# A nanobody's interface with an Enterococcus hirae protein

The target is the toxin Cry1Ac domain D-VI-related protein from Enterococcus hirae: MTVNAAQQVTVSDSTVRNAVEAVNNLFTDNTYTTLSPNTTTETIKEARTLILKAAGKCDIVHLSNLCKKAESLLLEST

The starting binder is a 121-residue nanobody: EVQLVESGGGLVQPGGSLTLSCAASGSVGDIEYMAWYRQAPGKKRELVAGITSDLTPHYMDSVKGRFTISRDNAKNSVYLQMNSLRAEDTAVYYCTAVIWDERAGRYVQYWGQGTLVTVSS

Predicted structure:
């Protein structure tokens, strides 16, 4: 997984940037190991929606896997 | 292994309608979303419509109001109803899906072989 390559793609397109920002905001930092305190089922669902809008413009598989990780971490905390 | 199989393409007159179908078969895990792309000769492949597992659809502007994407989760299938077809809709249409691969422990994107839609008088 290369975060730099995904970030490089997102700089050129606001739709892609919005999806990446929404996914990154699910976590406290770029290690994607700890959820932000604000992360909920709804914020994860919103991020998934933004990923779909970015389809065909970026690596949506990577973003989807980060959302899956957020989902798993949320289940562990509850 | 997962395979996507499209059907429903063909020759239709301007203003006509077609329905494309695509089914995922094999060891199909959770399907995060499914979508249709198209590629006209000499052009890049472009997204037409996508739909998430909760049945939320999205469309590119050029097809809004004319095309409807739908999904049958029980059949692992996605459909594209294409109405008011125009010559510029002529393309090979590809089904794609992002599906959980249990062996890899991650989502993987799969593509179909494509089905040709020709809109011509």

The site is mostly helical. The target's Leu52, Ala55, Ile60 and Val61 offer nonpolar surface, while its Lys45, Arg48, Lys53, Lys68 and Glu71 supply charge. The nanobody meets it with all three CDR loops and the framework residues Tyr37 and Leu47. Numbering runs sequentially along each chain, following no antibody scheme.

All structures and changes in binding here come from computation, not experiment. Each variant is made from, and compared with, the baseline, meaning the best design so far.

## Around the target's Arg48, Leu52 and Lys68

Problem: What would you expect from mutating the binder's Ser53 to Lys and Arg106 to Gln?

Solution: Expect stronger binding, probably. In CDR2, Ser53 hydrogen-bonds to the target's Arg48. Lysine lies against that arginine despite their like charges and forms a salt bridge with the target's Glu71. CDR3 position 106 only grazes the target's Asn65 either way. The bridge is a plausible cause, though neither mutation is tested alone. Both enter the baseline.

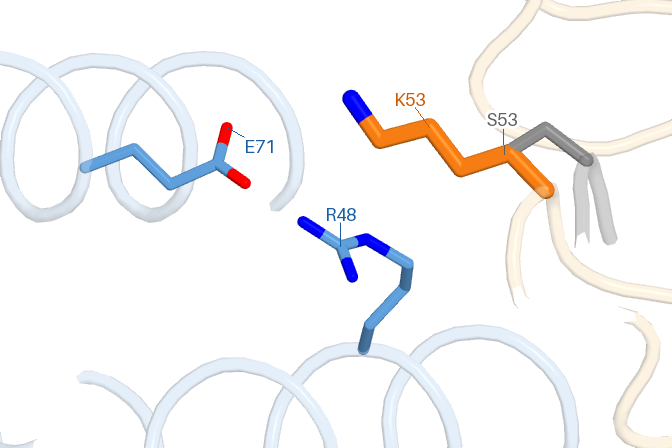
Ser53 to Lys beside the target's Arg48 and Glu71, with the old side chain gray, the new one orange and target residues blue. The close-ups each come from a single predicted structure, whose polar contacts are dashed; the text goes by what most predictions agree on, which may be fewer bonds.

Problem: Is Tyr33 to Val, together with Thr52 to Glu, deleterious to binding?

Solution: Yes, it is predicted to be severely so. In the baseline, CDR1's Tyr33 rests on the target's Leu52 and Ile60, and CDR2's Thr52 on the target's Arg48 and Leu52. The variant cannot be placed reliably, so its contacts are unknown. A carboxylate beside a leucine may be costly.

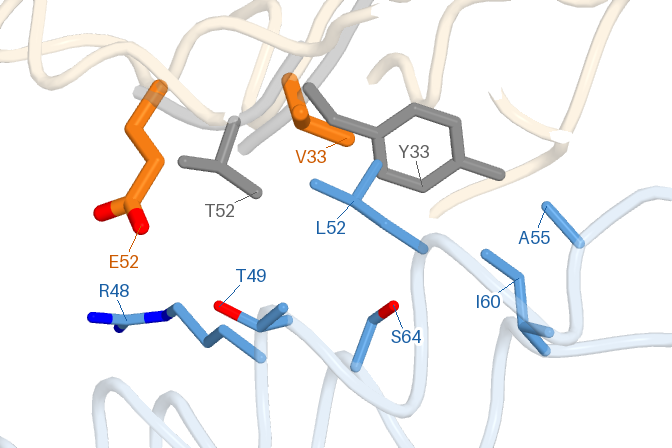
Tyr33 to Val and Thr52 to Glu, with the target's Arg48, Leu52 and Ile60.

Problem: Say we change Gly50 to Ala and Asp54 to Tyr. Gain, loss, or no real change?

Solution: A predicted loss. In CDR2, Ala50 presses on the target's Leu52, which glycine hardly reaches. Tyr54 keeps contact with the target's Lys45 but replaces aspartate's salt bridge to Arg48 with a hydrogen bond and packing. The binder's Thr52 and Lys53 also stop packing against that arginine. Either mutation could be responsible.

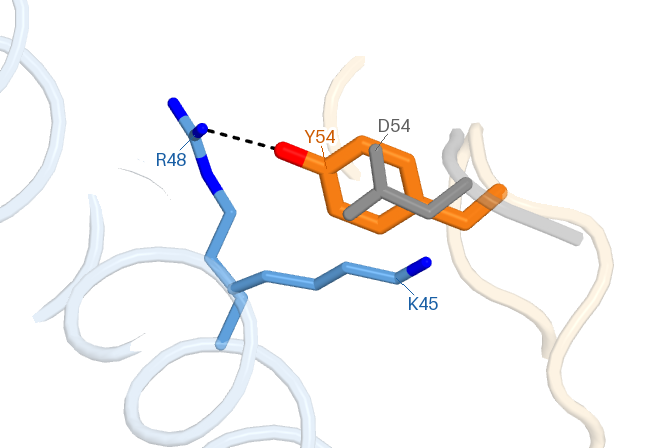
Asp54 to Tyr, with the target's Lys45 and Arg48.

Problem: True or false: Trp100 to Asp would boost affinity.

Solution: False; predicted affinity goes down. This CDR3 tryptophan lies against the target's Lys68, whereas aspartate forms a salt bridge with it. A broad ring covering lysine's hydrocarbon stem seems worth more here than a charge pair.

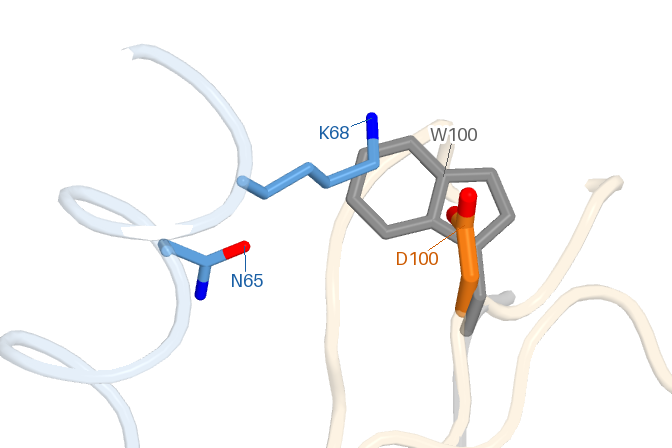
Trp100 to Asp, with the target's Asn65 and Lys68.

Problem: What is the outcome of changing the binder's Lys53 to Tyr?

Solution: A large reduction in predicted binding. Tyrosine hydrogen-bonds to the target's Arg48 and removes the like-charge pairing, but gives up the bridge to Glu71. The binder's Leu47, Thr52 and Asp54 also lose some packing. This suggests that lysine's bridge outweighs the nearby repulsion.

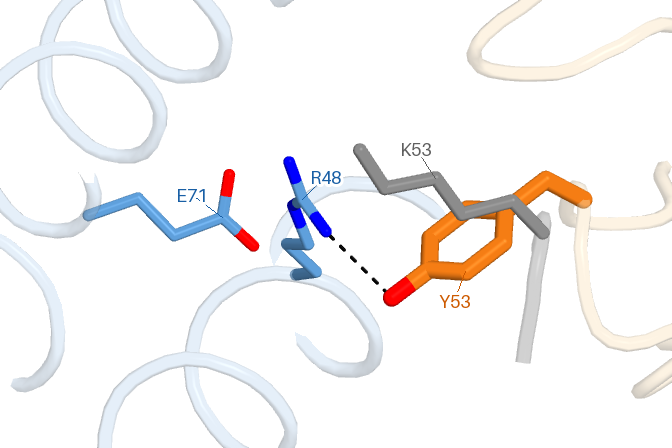
Lys53 to Tyr, with the target's Arg48 and Glu71.

Problem: What would you expect from Thr52 to Met?

Solution: Expect weaker binding. Both side chains sit against the target's Arg48 and Leu52, but contacts shift elsewhere. The binder's Tyr33 and Val98 gain packing, its Lys53 withdraws from the target's Arg48, and its Tyr37 loses a hydrogen bond to the backbone of the target's Ala55. The longer chain may unsettle its neighbours.

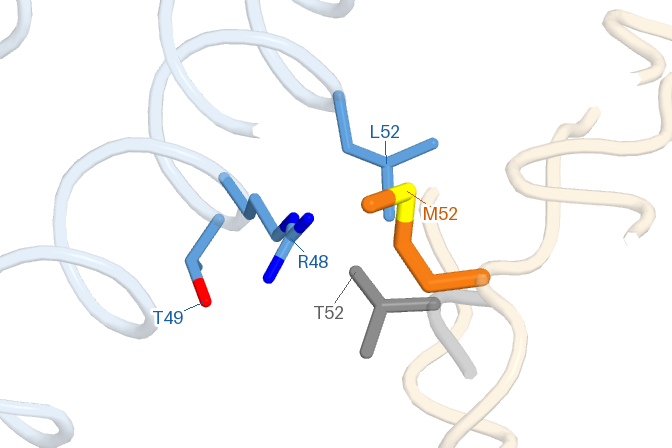
Thr52 to Met, with the target's Arg48, Thr49 and Leu52.

Problem: Is Tyr33 to Trp deleterious?

Solution: Yes, modelled binding weakens. Tryptophan touches the target's Leu52 and Ile60 just as tyrosine does, so the contacts do not explain the drop.

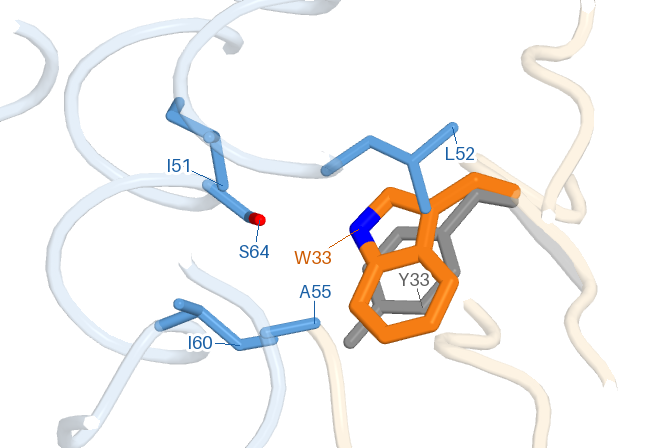
Tyr33 to Trp, with the target's Leu52 and Ile60.

## Around the target's Lys53, Thr49 and Ile60

Problem: Say we introduce Glu32 to Ser and His58 to Asp. Gain, loss, or no real change?

Solution: A computed gain. In CDR1, serine surrenders glutamate's salt bridge to the target's Arg48. In CDR2, Asp58 keeps histidine's packing against the target's Leu52 and Lys53 and adds a salt bridge to that lysine. The binder's Thr56 also settles onto the target's Thr49. An acid may be more useful at 58 than at 32, though the effects are not separated. Both mutations are kept.

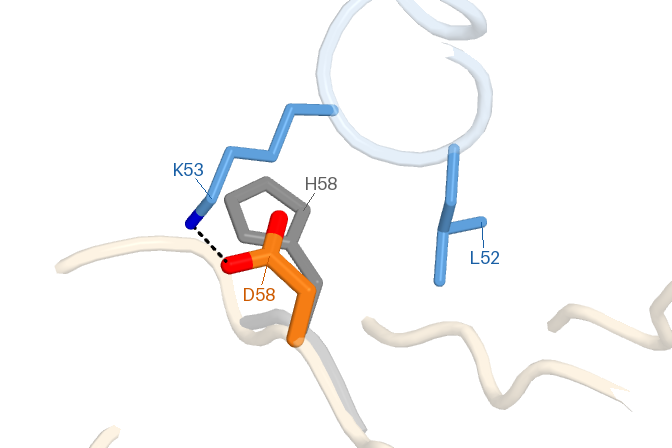
His58 to Asp, with the target's Leu52 and Lys53.

Problem: True or false: Thr56 to Val with Val98 to Ile would raise affinity.

Solution: True, predicted affinity rises. CDR2's Val56 meets the target's Thr49 as threonine does, with a methyl replacing the hydroxyl. CDR3's Ile98 rests on the target's Ile60, which valine only brushes. The binder's Tyr33 gains packing against the target's Arg48 and Ile51, plus a hydrogen bond to that arginine's backbone. Better nonpolar contact may explain the gain, and both mutations join the baseline.

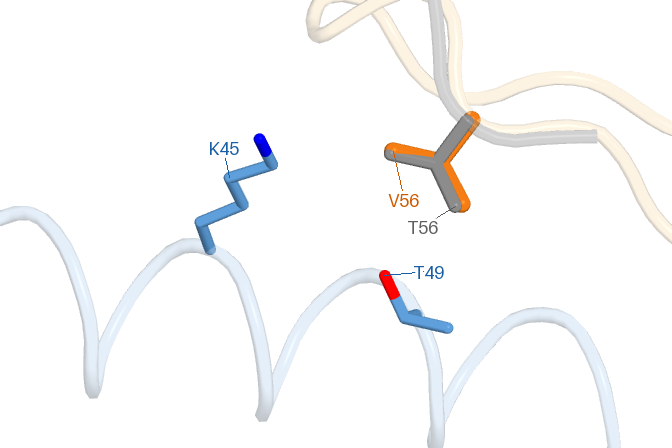
Thr56 to Val, with the target's Lys45 and Thr49.

Problem: How does binding respond to Asp58 to Ile with Tyr107 to Trp?

Solution: With a large predicted reduction. Ile58 still touches the target's Leu52 and Lys53 but cannot form the salt bridge. In CDR3, Trp107 retains tyrosine's contacts with the target's Ser64, Asn65 and Lys68 and adds a hydrogen bond to the Ser64 backbone. The lost bridge is a likely cause, although the bulkier ring may contribute.

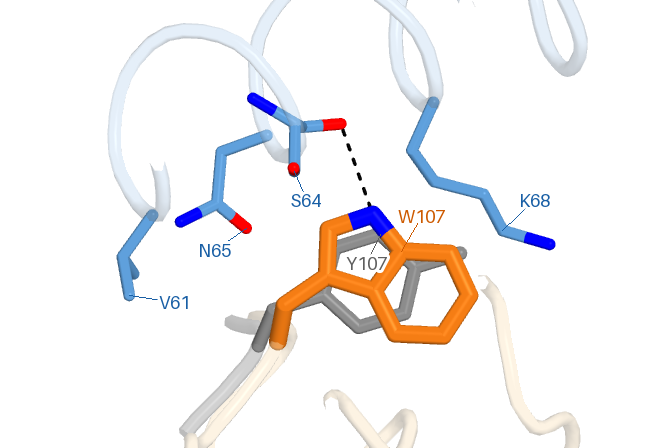
Tyr107 to Trp, with the target's Ser64, Asn65 and Lys68.

## Side chains facing the target's Leu52

Problem: What would you expect from Gly50 to Ala plus Thr52 to Val?

Solution: Expect much weaker binding. Here alanine, like glycine, scarcely meets the target's Leu52. Val52 stays on that leucine but loses threonine's contact with the target's Arg48. The binder's Tyr33 also leaves that arginine, and its Asp30 loses a salt bridge to the target's Lys68. New packing by the binder's Leu55 and Tyr33 apparently cannot compensate. Threonine's hydroxyl may matter, but so may glycine's small size.

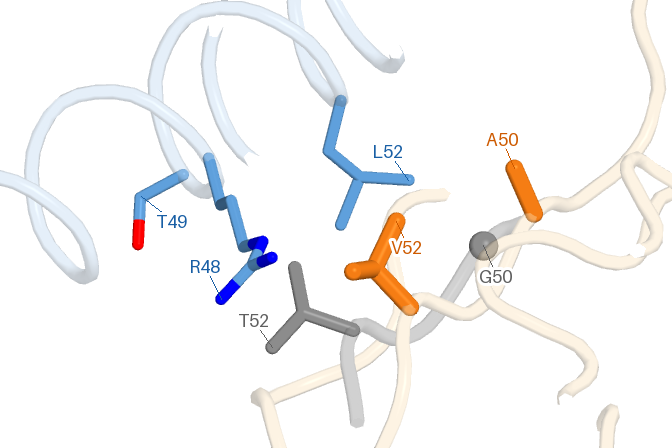
Gly50 to Ala and Thr52 to Val, with the target's Arg48, Thr49 and Leu52.

Problem: Is it deleterious to combine Tyr33 to Lys and Thr52 to Phe?

Solution: Yes, the predicted harm is large. Both original residues lie against the target's Arg48 and Leu52, and the variant yields no trustworthy arrangement to compare. A positive charge near that arginine, or a bulky ring at binder position 52, could be the obstacle.

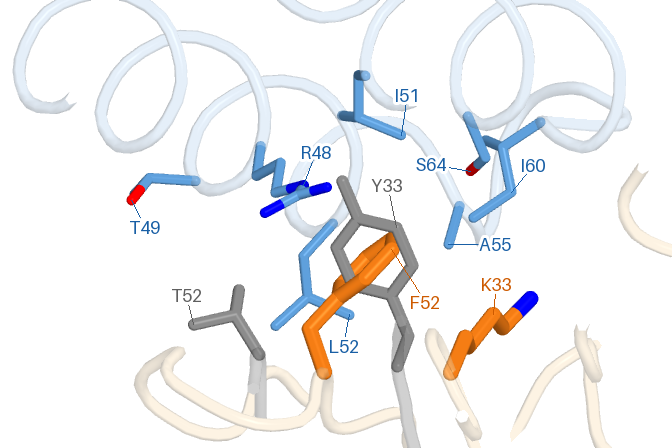
Tyr33 to Lys and Thr52 to Phe, with the target's Arg48, Ile51 and Leu52.

Problem: Say the mutation is Tyr33 to Ile. Gain, loss, or no real change?

Solution: A predicted gain, which becomes the baseline. Tyrosine touches the target's Arg48, Ile51 and Leu52 and hydrogen-bonds to the Arg48 backbone; isoleucine keeps only the Leu52 contact. The contacts alone do not explain the improvement, though a compact nonpolar side chain may fit more comfortably.

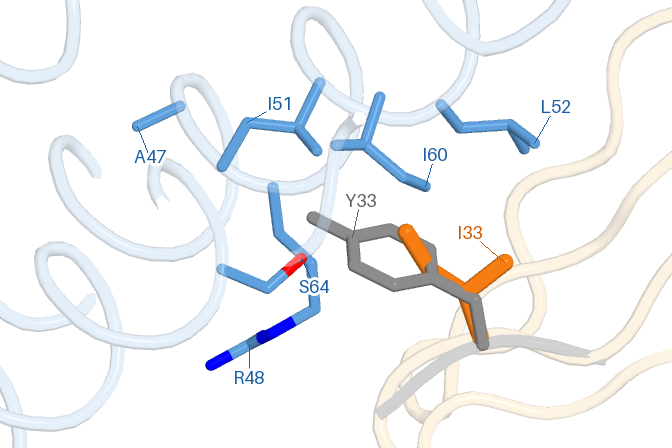
Tyr33 to Ile, with the target's Arg48, Ile51 and Leu52.

## The target's Ser64 to Lys68 stretch and the CDR2 contacts

Problem: True or false: Tyr107 to Phe would increase affinity.

Solution: False; computed affinity stays about level, and the baseline keeps tyrosine. Phenylalanine preserves the packing against the target's Ser64, Asn65 and Lys68, along with the hydrogen bond from the binder's backbone to Asn65. The hydroxyl appears dispensable.

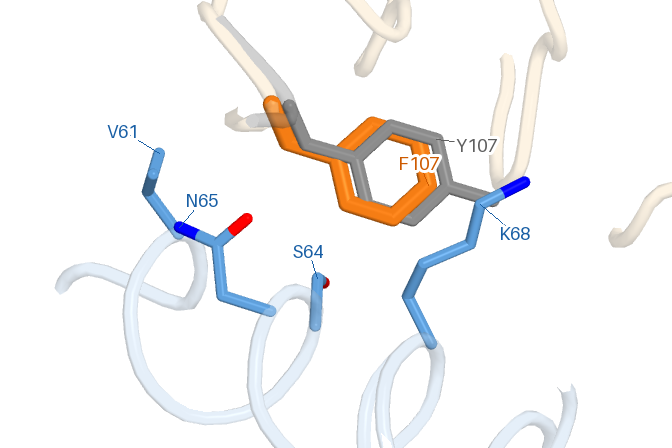
Tyr107 to Phe, with the target's Ser64, Asn65 and Lys68.

Problem: What is the binding outcome of Ser32 to Pro with Asp58 to Glu?

Solution: No meaningful shift is predicted, so the baseline stands. Proline, like serine, only skims the target's Arg48. Glu58 reproduces aspartate's contact with the target's Leu52 and Lys53, salt bridge included, suggesting that charge matters more than length here.

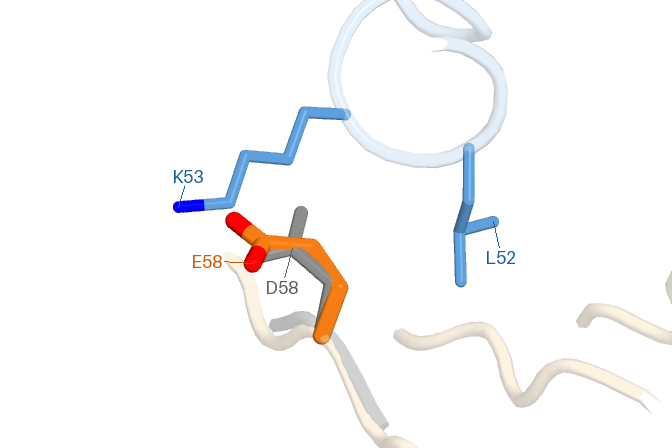
Asp58 to Glu, with the target's Leu52 and Lys53.

Problem: What would you expect from Tyr107 to Ser and Gln109 to Tyr?

Solution: Expect binding to weaken. Ser107 keeps the backbone hydrogen bond to the target's Asn65 but loses the ring's packing across Ser64, Asn65 and Lys68. Further along CDR3, Tyr109 leans on the target's Val61, which glutamine now hardly touches, and the binder's Ile98 reaches the target's Ser64. These additions seem not to replace the missing ring.

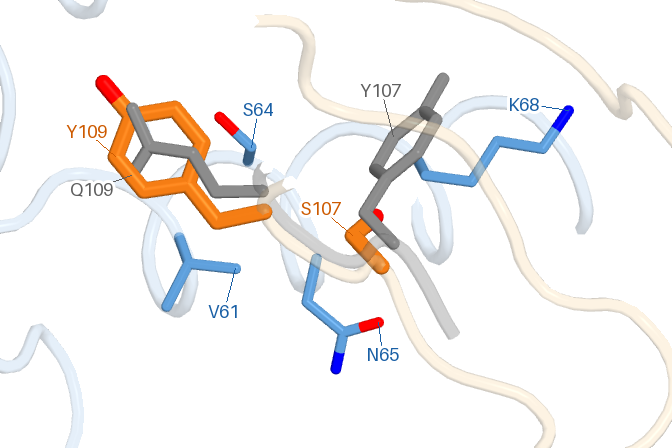
Tyr107 to Ser and Gln109 to Tyr, with the target's Val61, Ser64, Asn65 and Lys68.

Problem: Is Thr52 to Gln, paired with Tyr107 to Gln, deleterious?

Solution: Yes, modelled binding falls sharply. Gln52 keeps threonine's packing and adds hydrogen bonds to the target's Arg48. Gln107 adds others to the target's Ser64 and Asn65 but no longer packs against Ser64. Meanwhile the binder's Leu47 leaves the target's Ala55 and Gly56. Polar groups must shed water to bind, and the new bonds may not repay that cost.

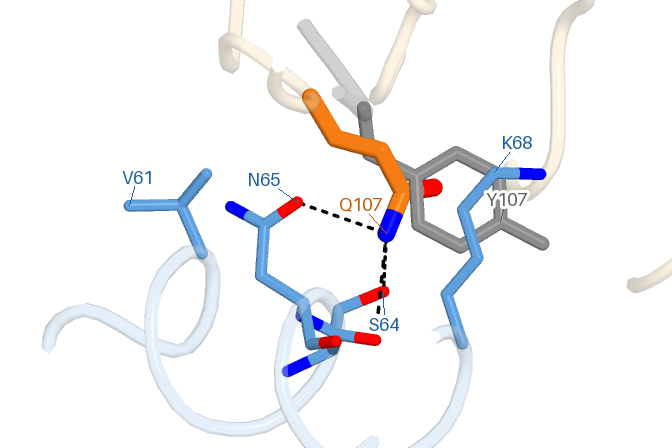
Tyr107 to Gln, with the target's Ser64, Asn65 and Lys68.

Problem: Say we change Gly50 to Leu. Gain, loss, or no real change?

Solution: A large predicted loss. Glycine lies just within reach of the target's Leu52, and with leucine in its place the binder finds no dependable position. There is probably too little room for the side chain.

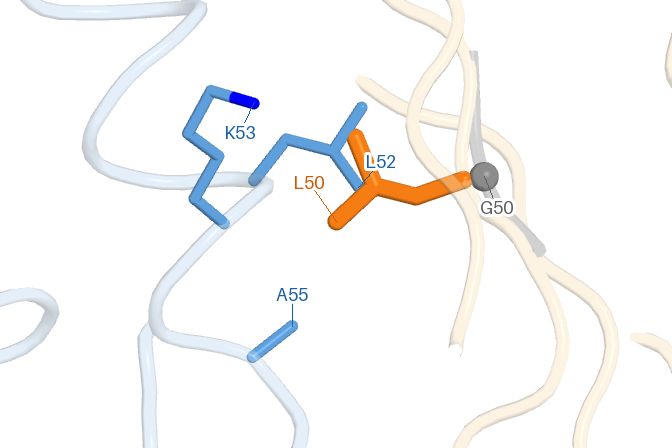
Gly50 to Leu, laid onto the baseline's pose, with the target's Leu52, Lys53 and Ala55.

## The whole interface

The best design is the one reached with Tyr33 to Ile, and it is predicted to bind far better than the start. It also carries Glu32 to Ser, Ser53 to Lys, Thr56 to Val, His58 to Asp, Val98 to Ile and Arg106 to Gln.

Its sequence is: EVQLVESGGGLVQPGGSLTLSCAASGSVGDISIMAWYRQAPGKKRELVAGITKDLVPDYMDSVKGRFTISRDNAKNSVYLQMNSLRAEDTAVYYCTAIIWDERAGQYVQYWGQGTLVTVSS

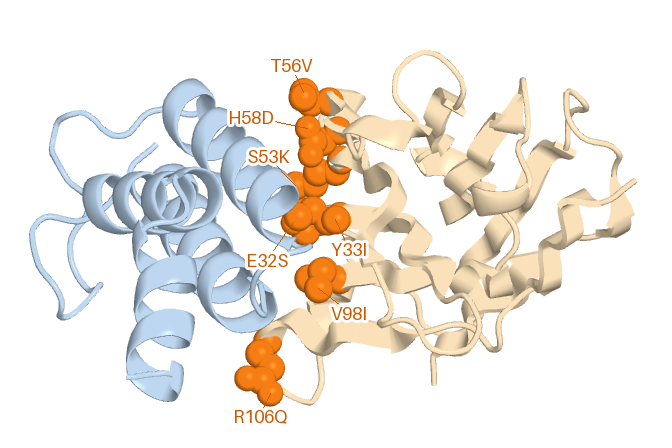
The final complex, with the target pale blue, the binder pale orange and side chains that differ from the start as orange spheres.

The predictions favor compact side chains around the target's Leu52: isoleucine at binder position 33, threonine at 52 and glycine at 50. Nonpolar Val56 and Ile98, favored as a pair, meet the target's Thr49 and Ile60, while the framework's Tyr37 and Leu47 hold the region around the target's Ala55.

They also favor matched charges, with the binder's Lys53 paired to the target's Glu71, its Asp54 to the target's Arg48, and an acid at 58 to the target's Lys53. The target's Lys68 pairs with the binder's Asp30, but from CDR3 it prefers aromatic cover: tryptophan at 100 and tyrosine or phenylalanine at 107.

The predictions argue against bulk at binder positions 50 and 52, tryptophan at 33, removing the charges at 53, 54 or 58, and trading the rings at 100 and 107 for polar side chains, though several of these warnings rest on paired mutations.